# Mutating an antibody against a DUF3263 domain-containing protein

The target is a DUF3263 domain-containing protein from the bacterial family Microbacteriaceae, and the binder is an antibody Fv, a pair of heavy and light variable domains.

Target sequence: MGEAERAGADGTPVGPAPATGLSDRDRAVLDFEARGWKHAGAKEQAIRSQFGLSAARYYQLLGRVIESPAALVHDPMLVRRLQRVRADRLEARTERLRPPR

Starting design: VH: QVQLVQSGAEVKKPGASVKVSCKASGYTFTDVEINWVRQATGQGLEWMGWIDPESGSTGYAQKFQGRVTMTRNTSISTAYMELSSLRSEDTAVYYCARPPPDIDGPNFDYWGQGTTVTVSS VL: QSVLTQPPSVSAAPGQKVTISCSGSSSNIGNKLVSWYQQLPGTAPKLLIYDSSERPSGIPDRFSGSKSGTSATLGITGLQTGDEADYYCGTLDSSSSPGFVFGGGTKLTVL

Folding the sequences together gives this model.
């Protein structure tokens, strides 16, 4: 019944948004990332304050958010940058999971 | 199916400590945080803190900082909440809780049955 | 003394609609997601609404949540006598230690 629409190529609303439209949670995550974080420790404290999540769970959530088509449509430059950052972190995390000596 | 089963009722004197357990089943214990919430008789819900069972990291409400310790034993999928220096005001039902599957964040869907702690002189 | 303010009680007849408000601040509801809980007498709370407006599986659509500014609202339509319970809002609050806070609770009476 309600109308959740994305702008079309000419700026007019298109038909009903797909079931994966940008949720309040997805928007909150993207707004948080848009702040520009310089220090990992400060970011992890802010993640706890903003979302009540550990860093690991937050980055799992971020991964799902930035894979959504609605997020990419909303801010393609931010989302593509976040995808690159996530890929770098996944590589670093894989190295840390090697068995200890 | 997800289940949180708590230890039984406790009667304590002022100044003592209590340790309540919360045994989880039906899911991978280390995947999901455990929160502790209490409720005095006829009163509202009061969040006490949380623990990340994977890392053991905790966060406590300011009111309980210095008196509460939350721990876990991953080998038996059990979380613990210990409250020290008990007062009569600590008389309450204590709950453990976790979020629903596939929904991250502090959304408390699965609750233990509650543990009544009575502090009386 | 709850950081989140709810009316202590509300009442309405069966079949009617009721709303329950939750007033907070910019340190909580204003930029954080809200959840709502139902507590039937003698039982543990039950999650009704998460992420401000979403329903978990098994919650009927006559329960709804919304927020605007620093306030959140739980709506219940088609009231049933089984809806008689205490209702709590909850959210993260950054003004003290990072942590979760509940509203003071609202007792719903169905008359």
């Amino acid at each position: 019944m309600g109308e959740a629409e994305r702008a079309g190529a000419d700026g007019t609303p298109v038909g009903p948004a797909p079931a994966t439209g940008l949720s309040d949670r997805d928007r909150a995550v993207l707004d948080f990332e848009a702040r520009g974080w310089k220090h990992a420790g400060a970011k992890e404290q802010a993640i706890r304050s903003q979302f009540g999540l550990s860093a690991a769970r937050y980055y799992q959530l971020l991964g799902r958010v930035i894979e959504s088509p609605a997020a990419l449509v909303h801010d393609p430059m931010l989302v593509r940058r976040l995808q690159r950052v996530r890929a770098d972190r996944l590589e670093a995390r894989t190295e840390r999971l090697r068995p200890p000596r | 199916q997800v289940q949180l089963v708590q230890s039984g009722a406790e009667v304590k004197k002022p100044g003592a400590s209590v340790k309540v357990s919360c045994k989880a089943s039906g899911y991978t214990f280390t995947d999901v945080e455990i929160n502790w919430v209490r409720q005095a008789t006829g009163q509202g819900l009061e969040w006490m803190g949380w623990i990340d069972p994977e890392s053991g990291s905790t966060g406590y409400a300011q009111k309980f900082q210095g008196r509460v310790t939350m721990t876990r034993n991953t080998s038996i999928s059990t979380a613990y909440m210990e409250l020290s220096s008990l007062r009569s005001e600590d008389t309450a039902v204590y709950y453990c809780a976790r979020p629903p599957p596939d929904i991250d964040g502090p959304n408390f869907d699965y609750w233990g049955q509650g543990t009544t702690v009575t502090v009386s002189s | 003394q709850s950081v989140l303010t709810q009316p202590p009680s509300v009442s309405a007849a069966p079949g009617q609609k009721v709303t329950i408000s939750c007033s907070g601040s910019s340190s909580n509801i204003g930029n954080k997601l809200v959840s709502w809980y139902q507590q039937l007498p003698g039982t543990a709370p039950k999650l009704l609404i998460y992420d401000s407006s979403e329903r978990p599986s098994g919650i009927p659509d006559r329960f709804s949540g919304s927020k605007s500014g620093t306030s959140a609202t739980l709506g219940i339509t088609g009231l049933q006598t089984g809806d008689e319970a205490d209702y709590y809002c909850g959210t993260l609050d950054s003004s003290s230690s990072p942590g979760f806070v509940f509203g003071g609770g609202t007792k719903l009476t169905v008359l």

The site on the target comprises helical residues D24, R25, R48, S49, Q50, F51, R57 and R64, along with loop residues G52, L53 and S54. Numbering runs sequentially along each chain and follows no antibody scheme.

All structures and binding outcomes here are computed, not measured. Each variant is made from, and compared with, the best design so far, called the working design. At first this is the starting design, which cannot be placed reliably on the target.

1. Light L92K replaces a CDR-L3 leucine, whose contacts are uncertain, with lysine. How does this variant compare with the working design in affinity? Result: It is predicted to fall short. The variant has no reliable placement either, so contacts cannot explain the drop.

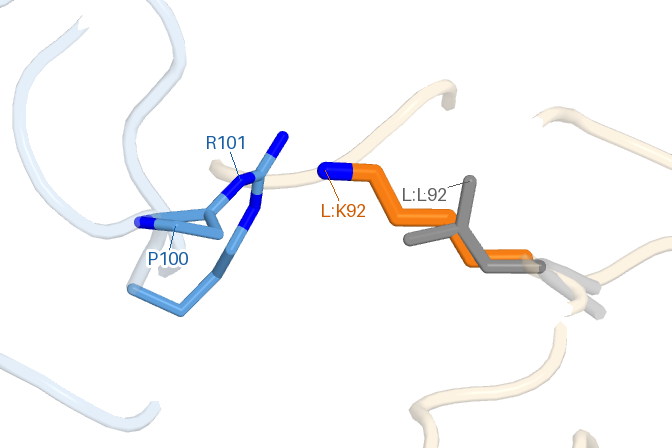
Light L92K near target P100 and R101, with the old side chain gray, the new one orange and target residues blue. Dashes in these pictures mark polar contacts in a single prediction; the description keeps to bonds found in a majority of the models.

2. Light K32L swaps a CDR-L1 lysine, with no dependable contacts, for a hydrophobic leucine. Does binding get better or worse? Result: Most likely neither, according to the prediction. The antibody's position remains uncertain, and the mutation is not kept.

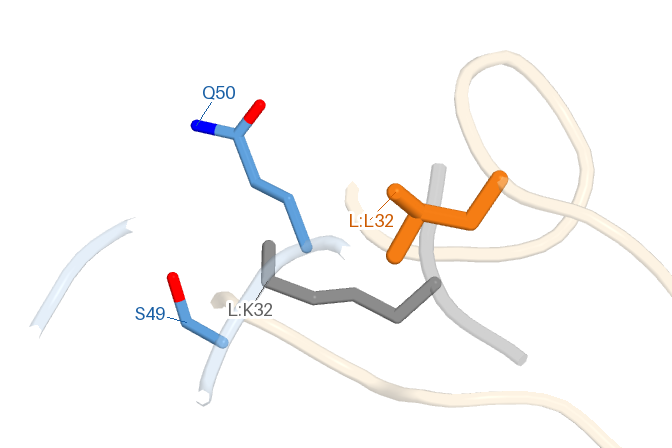
Light K32L with target S49 and Q50.

3. Light L92W puts a bulky tryptophan in place of the CDR-L3 leucine, whose partners are still unknown. Is binding increased, decreased or unchanged? Result: Decreased, in the model. Neither structure is trustworthy enough to show why, and leucine stays.

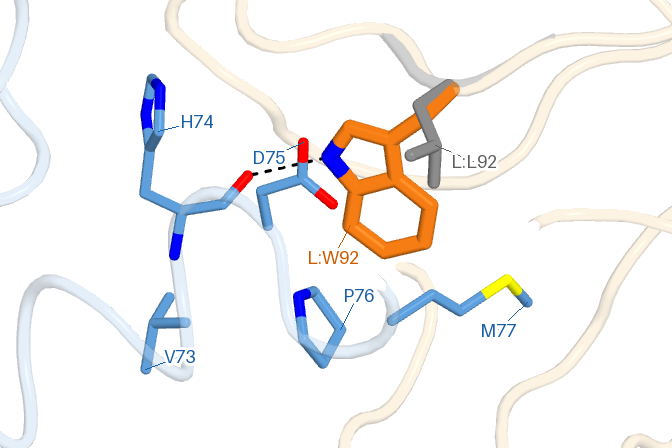
Light L92W with target residues V73 through M77.

4. Light N31D gives a negative charge to a CDR-L1 position with no established contact. Would it leave binding unaffected? Result: Yes, predicted binding is essentially unaffected. The aspartate makes a backbone hydrogen bond to target Q50, but this brings no clear advantage, and the mutation is set aside.

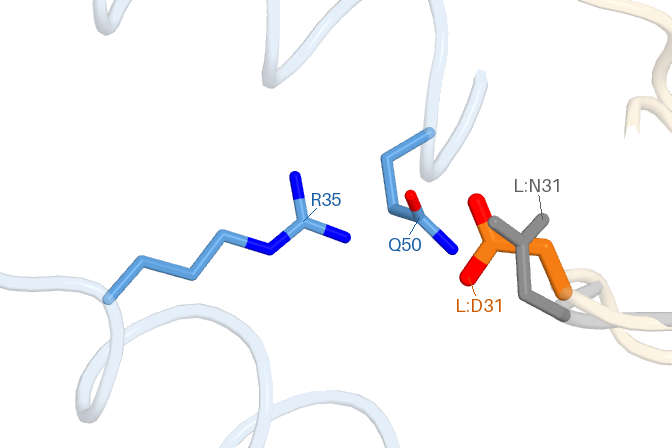
Light N31D with target R35 and Q50.

5. Light S94G removes the side chain of a CDR-L3 serine whose contacts are unresolved. Would it help or hurt the interaction? Result: Neither, really, as computed. The glycine only grazes target S49, and the starting design remains the working design.

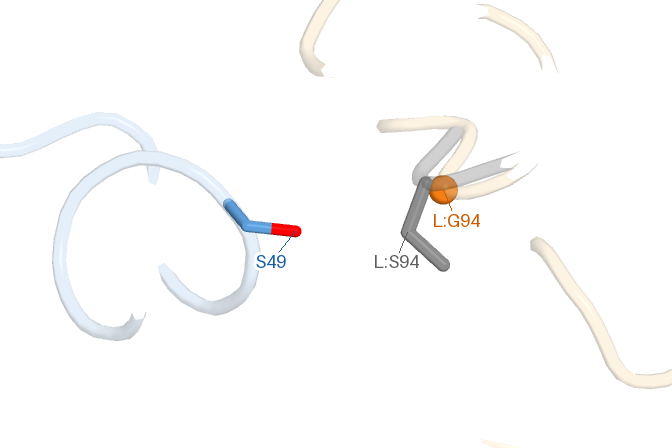
Light S94G with target S49.

6. Heavy D104P replaces a CDR-H3 aspartate, also without reliable contacts, with proline. How does its affinity compare with the working design's? Result: It is predicted to outperform it by a wide margin. The antibody now has a credible pose, in which the proline makes a backbone hydrogen bond to target R25 and rests against target L53. Its ring may hold the loop in a useful shape, and probably suits a neighboring leucine better than a charged group does. The mutation is carried forward.

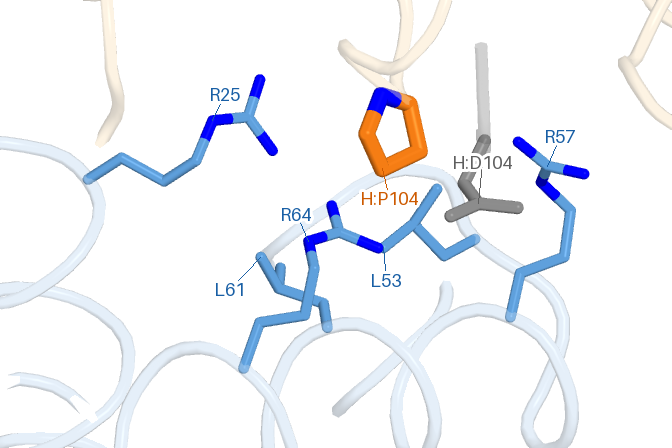
Heavy D104P with target R25, L53, R57, L61 and R64.

7. Light K32Y substitutes tyrosine for the lysine that now lies against target Q50. Does binding get better or worse? Result: Much worse, the prediction suggests. The antibody can no longer be placed with confidence, so lysine stays. A rigid ring may fit poorly where a flexible chain lies. Leucine makes little difference in variant 2, but that comparison has no settled interface to disrupt.

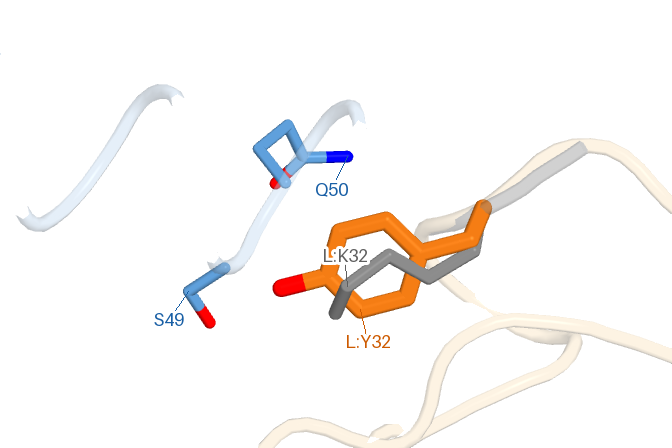
Light K32Y with target S49 and Q50.

8. Heavy D52N neutralizes a CDR-H2 aspartate that lightly brushes target R48 and S54. Is binding increased, decreased or unchanged? Result: Sharply decreased, by prediction. The asparagine keeps only the faint contact with S54, a change too small to explain the outcome. Since the two side chains are similar in size, the negative charge probably matters near the target's arginines. Aspartate is retained.

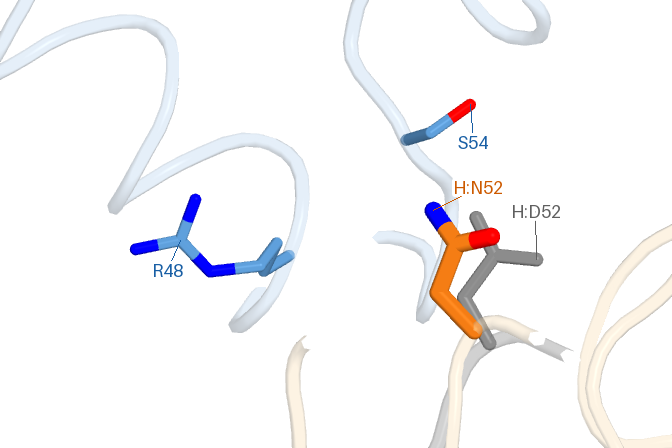
Heavy D52N with target R48 and S54.

9. Light D51K reverses the charge of a CDR-L2 aspartate that sits against target R25 and forms a salt bridge with it. Would binding be unaffected? Result: No, it is expected to drop steeply. No dependable pose remains, plausibly because attraction to the arginine turns into repulsion. The mutation is discarded.

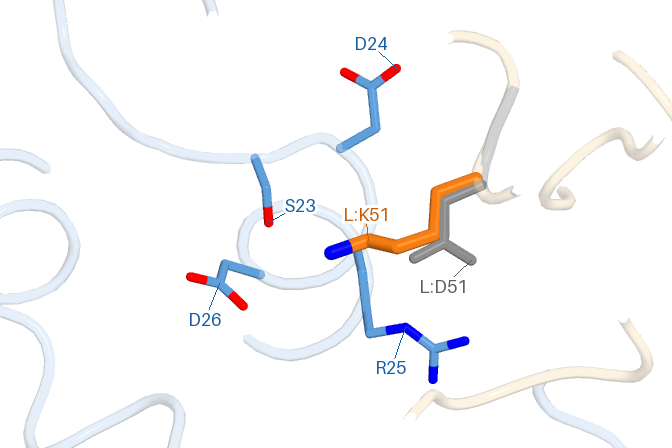
Light D51K with target S23, D24, R25 and D26.

10. Light S52N exchanges a CDR-L2 serine, just within reach of target D24, for asparagine. Would it help or hurt? Result: It helps predicted binding. The asparagine forms a hydrogen bond to D24, probably because its amide reaches farther than serine's hydroxyl. Heavy D102 also gains a backbone hydrogen bond to target R64. The mutation joins heavy D104P in the working design.

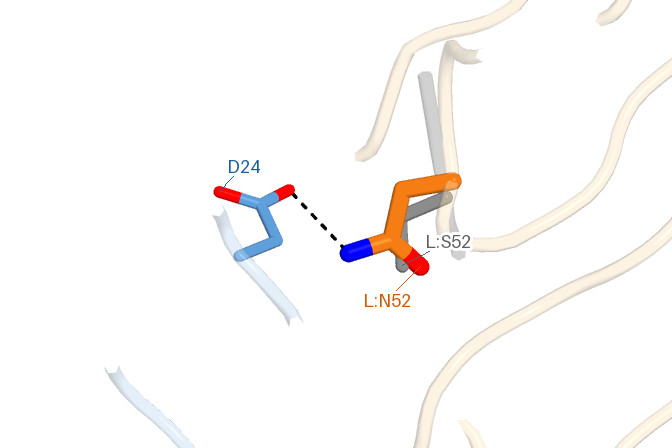
Light S52N with target D24.

11. Heavy V32D places an aspartate where a CDR-H1 valine grazes target R57. How does this variant compare in affinity? Result: It outperforms the working design in the prediction. The aspartate also only grazes R57, and the bond from heavy D102 to target R64 is lost, so the contacts do not explain the gain. Longer-range attraction to the arginine is one possibility. The mutation is carried forward.

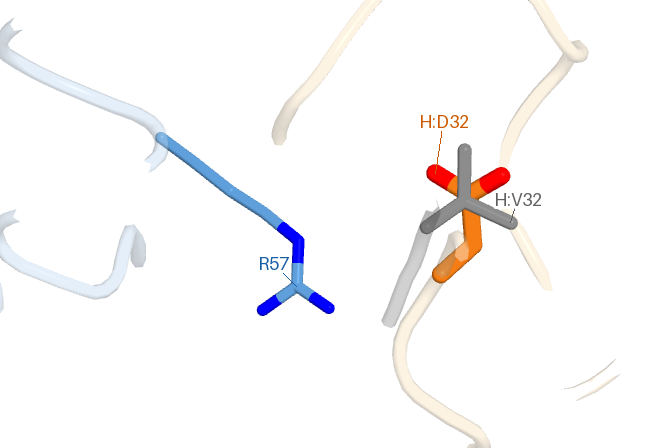
Heavy V32D with target R57.

12. Heavy N107E changes a CDR-H3 asparagine, in slight contact with target R25, to glutamate. Does binding get better or worse? Result: Most likely worse, as modelled. The glutamate forms a salt bridge with R25, and heavy P104 gains contact with target L61, but heavy E33 and D52 both lose their salt bridges to target R57. The trade seems to cost more than it returns, and asparagine stays.

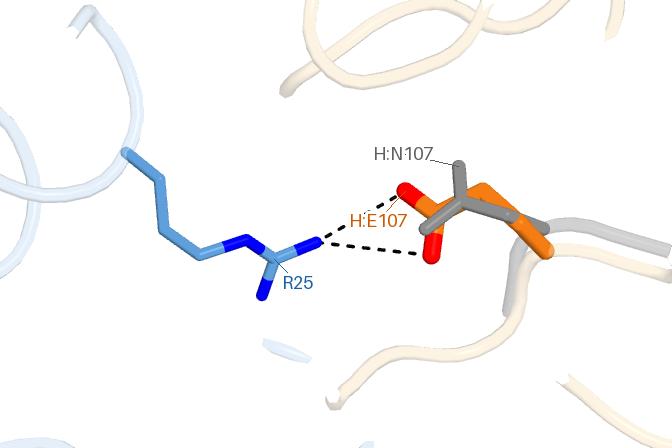
Heavy N107E with target R25.

13. Light N31H introduces histidine where asparagine makes a backbone hydrogen bond to target Q50. Would it leave binding unaffected? Result: Yes, computed binding is essentially the same. Histidine makes the same bond, as aspartate does in variant 4, which suggests that this contact depends little on the side chain. The working design is unchanged.

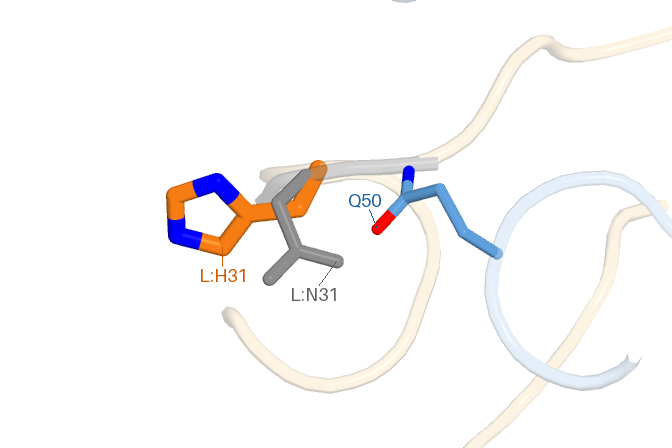
Light N31H with target Q50.

14. Light N52Y puts tyrosine in place of the asparagine that hydrogen bonds to target D24. Would it help or hurt? Result: It is predicted to hurt badly. Tyrosine leans on D24 without the hydrogen bond, and the antibody shifts. Heavy E33 now lies against target R57 but loses its salt bridge to it. The ring is probably too bulky for a spot where serine seems short and asparagine fits, so asparagine is kept.

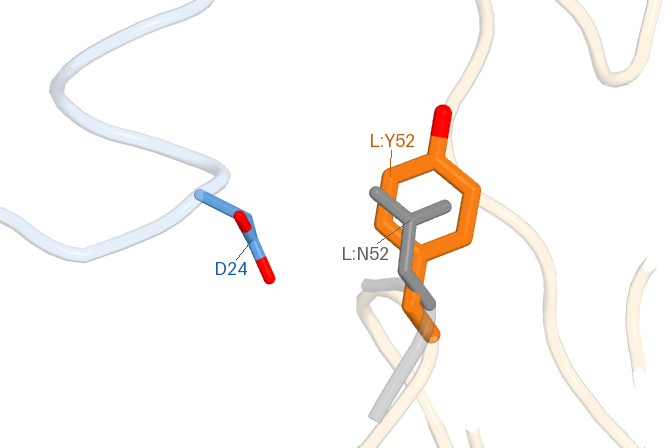
Light N52Y with target D24.

15. Heavy E33L swaps in leucine for a CDR-H1 glutamate that forms salt bridges with target R48 and R57. Is binding increased, decreased or unchanged? Result: Greatly decreased, in the model. The leucine settles against target G52 and L53 as the pose moves. Heavy T30 and D52 lose their bonds to R57, and light L92 trades target G52 for Q50. Heavy D32 gains a salt bridge with R57, apparently too little to replace a glutamate that holds both arginines. The mutation is dropped.

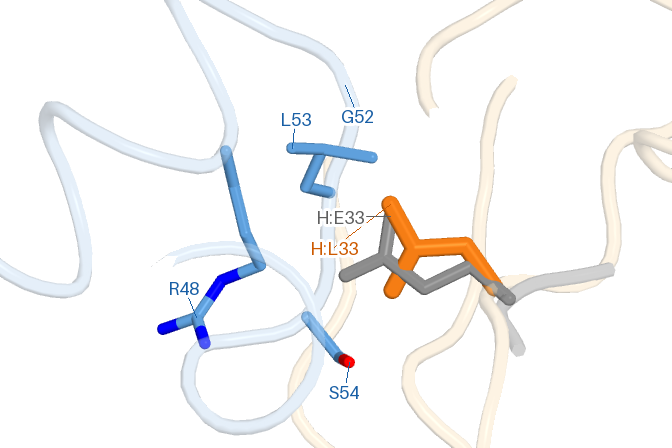
Heavy E33L with target R48, G52, L53 and S54.

16. Light D51A trims the aspartate paired with target R25 down to alanine. Would binding be unaffected? Result: No, a large drop is predicted. Alanine scarcely reaches target D24 and R25, the antibody moves, and heavy T30, E33 and D52 all lose their bonds to target R57. Together with the lysine variant, this suggests that the R25 salt bridge helps position the whole antibody. Aspartate stays.

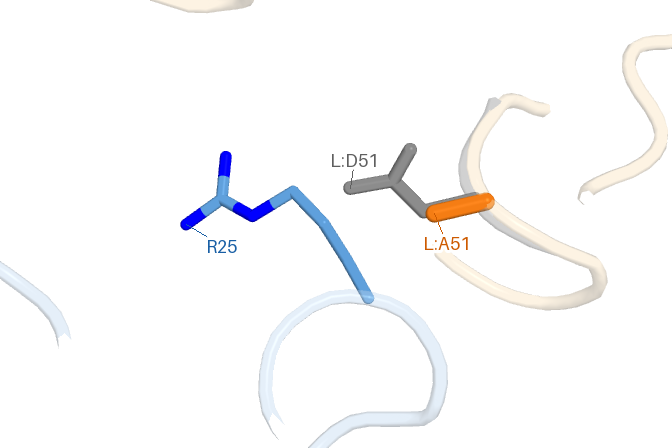
Light D51A with target R25.

17. Light L92D replaces the leucine, now nestled against target F51 and G52, with aspartate. How does this variant compare in affinity? Result: It is expected to fall far short of the working design. Aspartate only skims target S49 through G52. Heavy P106 gains contact with target G52, while heavy E33 loses its salt bridge to target R57. The patch probably prefers a medium-sized hydrophobic side chain, which also fits the structurally uncertain lysine and tryptophan variants. Leucine is retained.

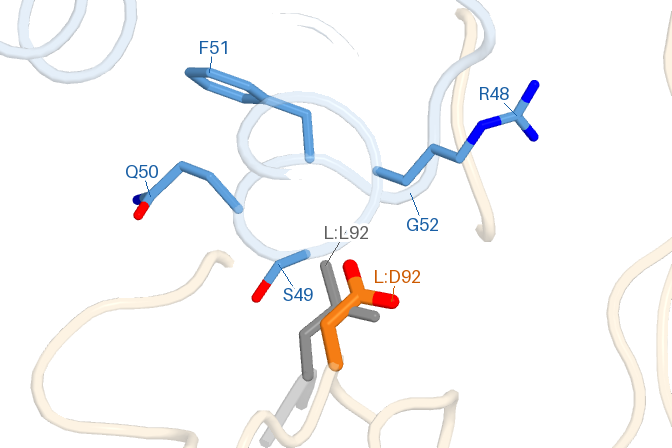
Light L92D with target R48, S49, Q50, F51 and G52.

18. Heavy D31E lengthens a CDR-H1 aspartate that makes a backbone hydrogen bond to target R57. Does binding get better or worse? Result: Most likely neither, by prediction. Glutamate loses the bond and only brushes R57. Perhaps the bond contributes little, or keeping the negative charge is enough. The mutation is not adopted.

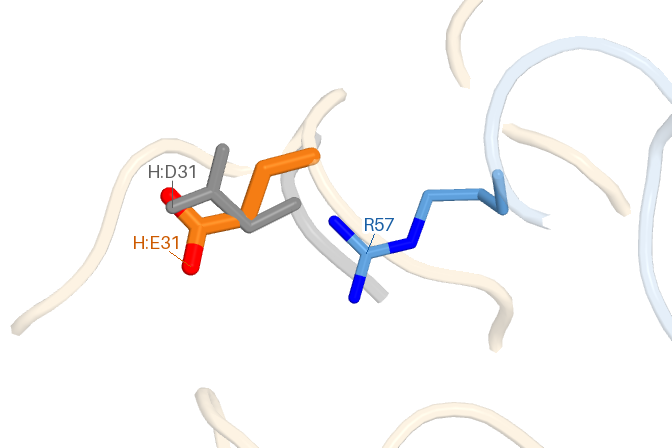
Heavy D31E with target R57.

The best design overall carries heavy V32D, heavy D104P and light S52N. It is predicted to bind far better than the starting design, and its interface is modelled with confidence.

Final design: VH: QVQLVQSGAEVKKPGASVKVSCKASGYTFTDDEINWVRQATGQGLEWMGWIDPESGSTGYAQKFQGRVTMTRNTSISTAYMELSSLRSEDTAVYYCARPPPDIPGPNFDYWGQGTTVTVSS VL: QSVLTQPPSVSAAPGQKVTISCSGSSSNIGNKLVSWYQQLPGTAPKLLIYDNSERPSGIPDRFSGSKSGTSATLGITGLQTGDEADYYCGTLDSSSSPGFVFGGGTKLTVL

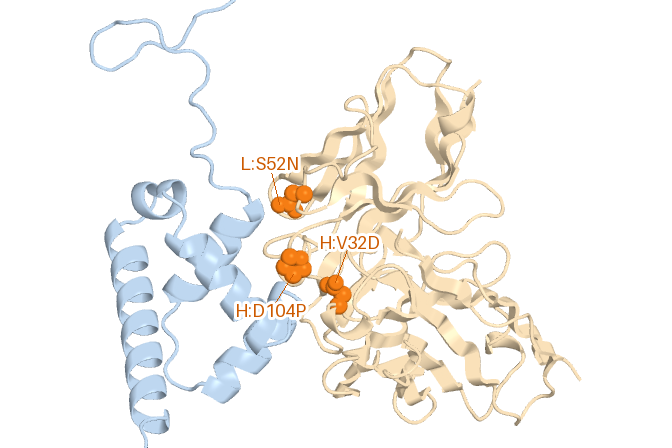
The final complex, with the target pale blue, the binder pale orange and the side chains that differ from the start as orange spheres.

The predictions favor a binder that meets this target's arginines with well-placed acids. Heavy E33 pairs with target R48 and R57, heavy D52 with R57, and light D51 with target R25. Backbone hydrogen bonds from heavy T30 and D31 also hold R57, and aspartate is preferred to valine at nearby heavy position 32.

Around these charges, the models favor proline at heavy 104 beside target L53, leucine at light 92 against target F51 and G52, and a compact hydrogen bond donor, asparagine, at light 52 facing target D24. Light K32 lies along target Q50, while light position 31 tolerates different polar side chains. Heavy W50 rests on target R48, and light L33 on target D24 and R25, though no variant tests either.

The predictions argue against removing the acids that form salt bridges, putting tyrosine at light 32 or 52, and placing charge or extra bulk at light 92. Even a new salt bridge, such as the one from heavy N107E, is disfavored when it comes with the loss of those to target R57.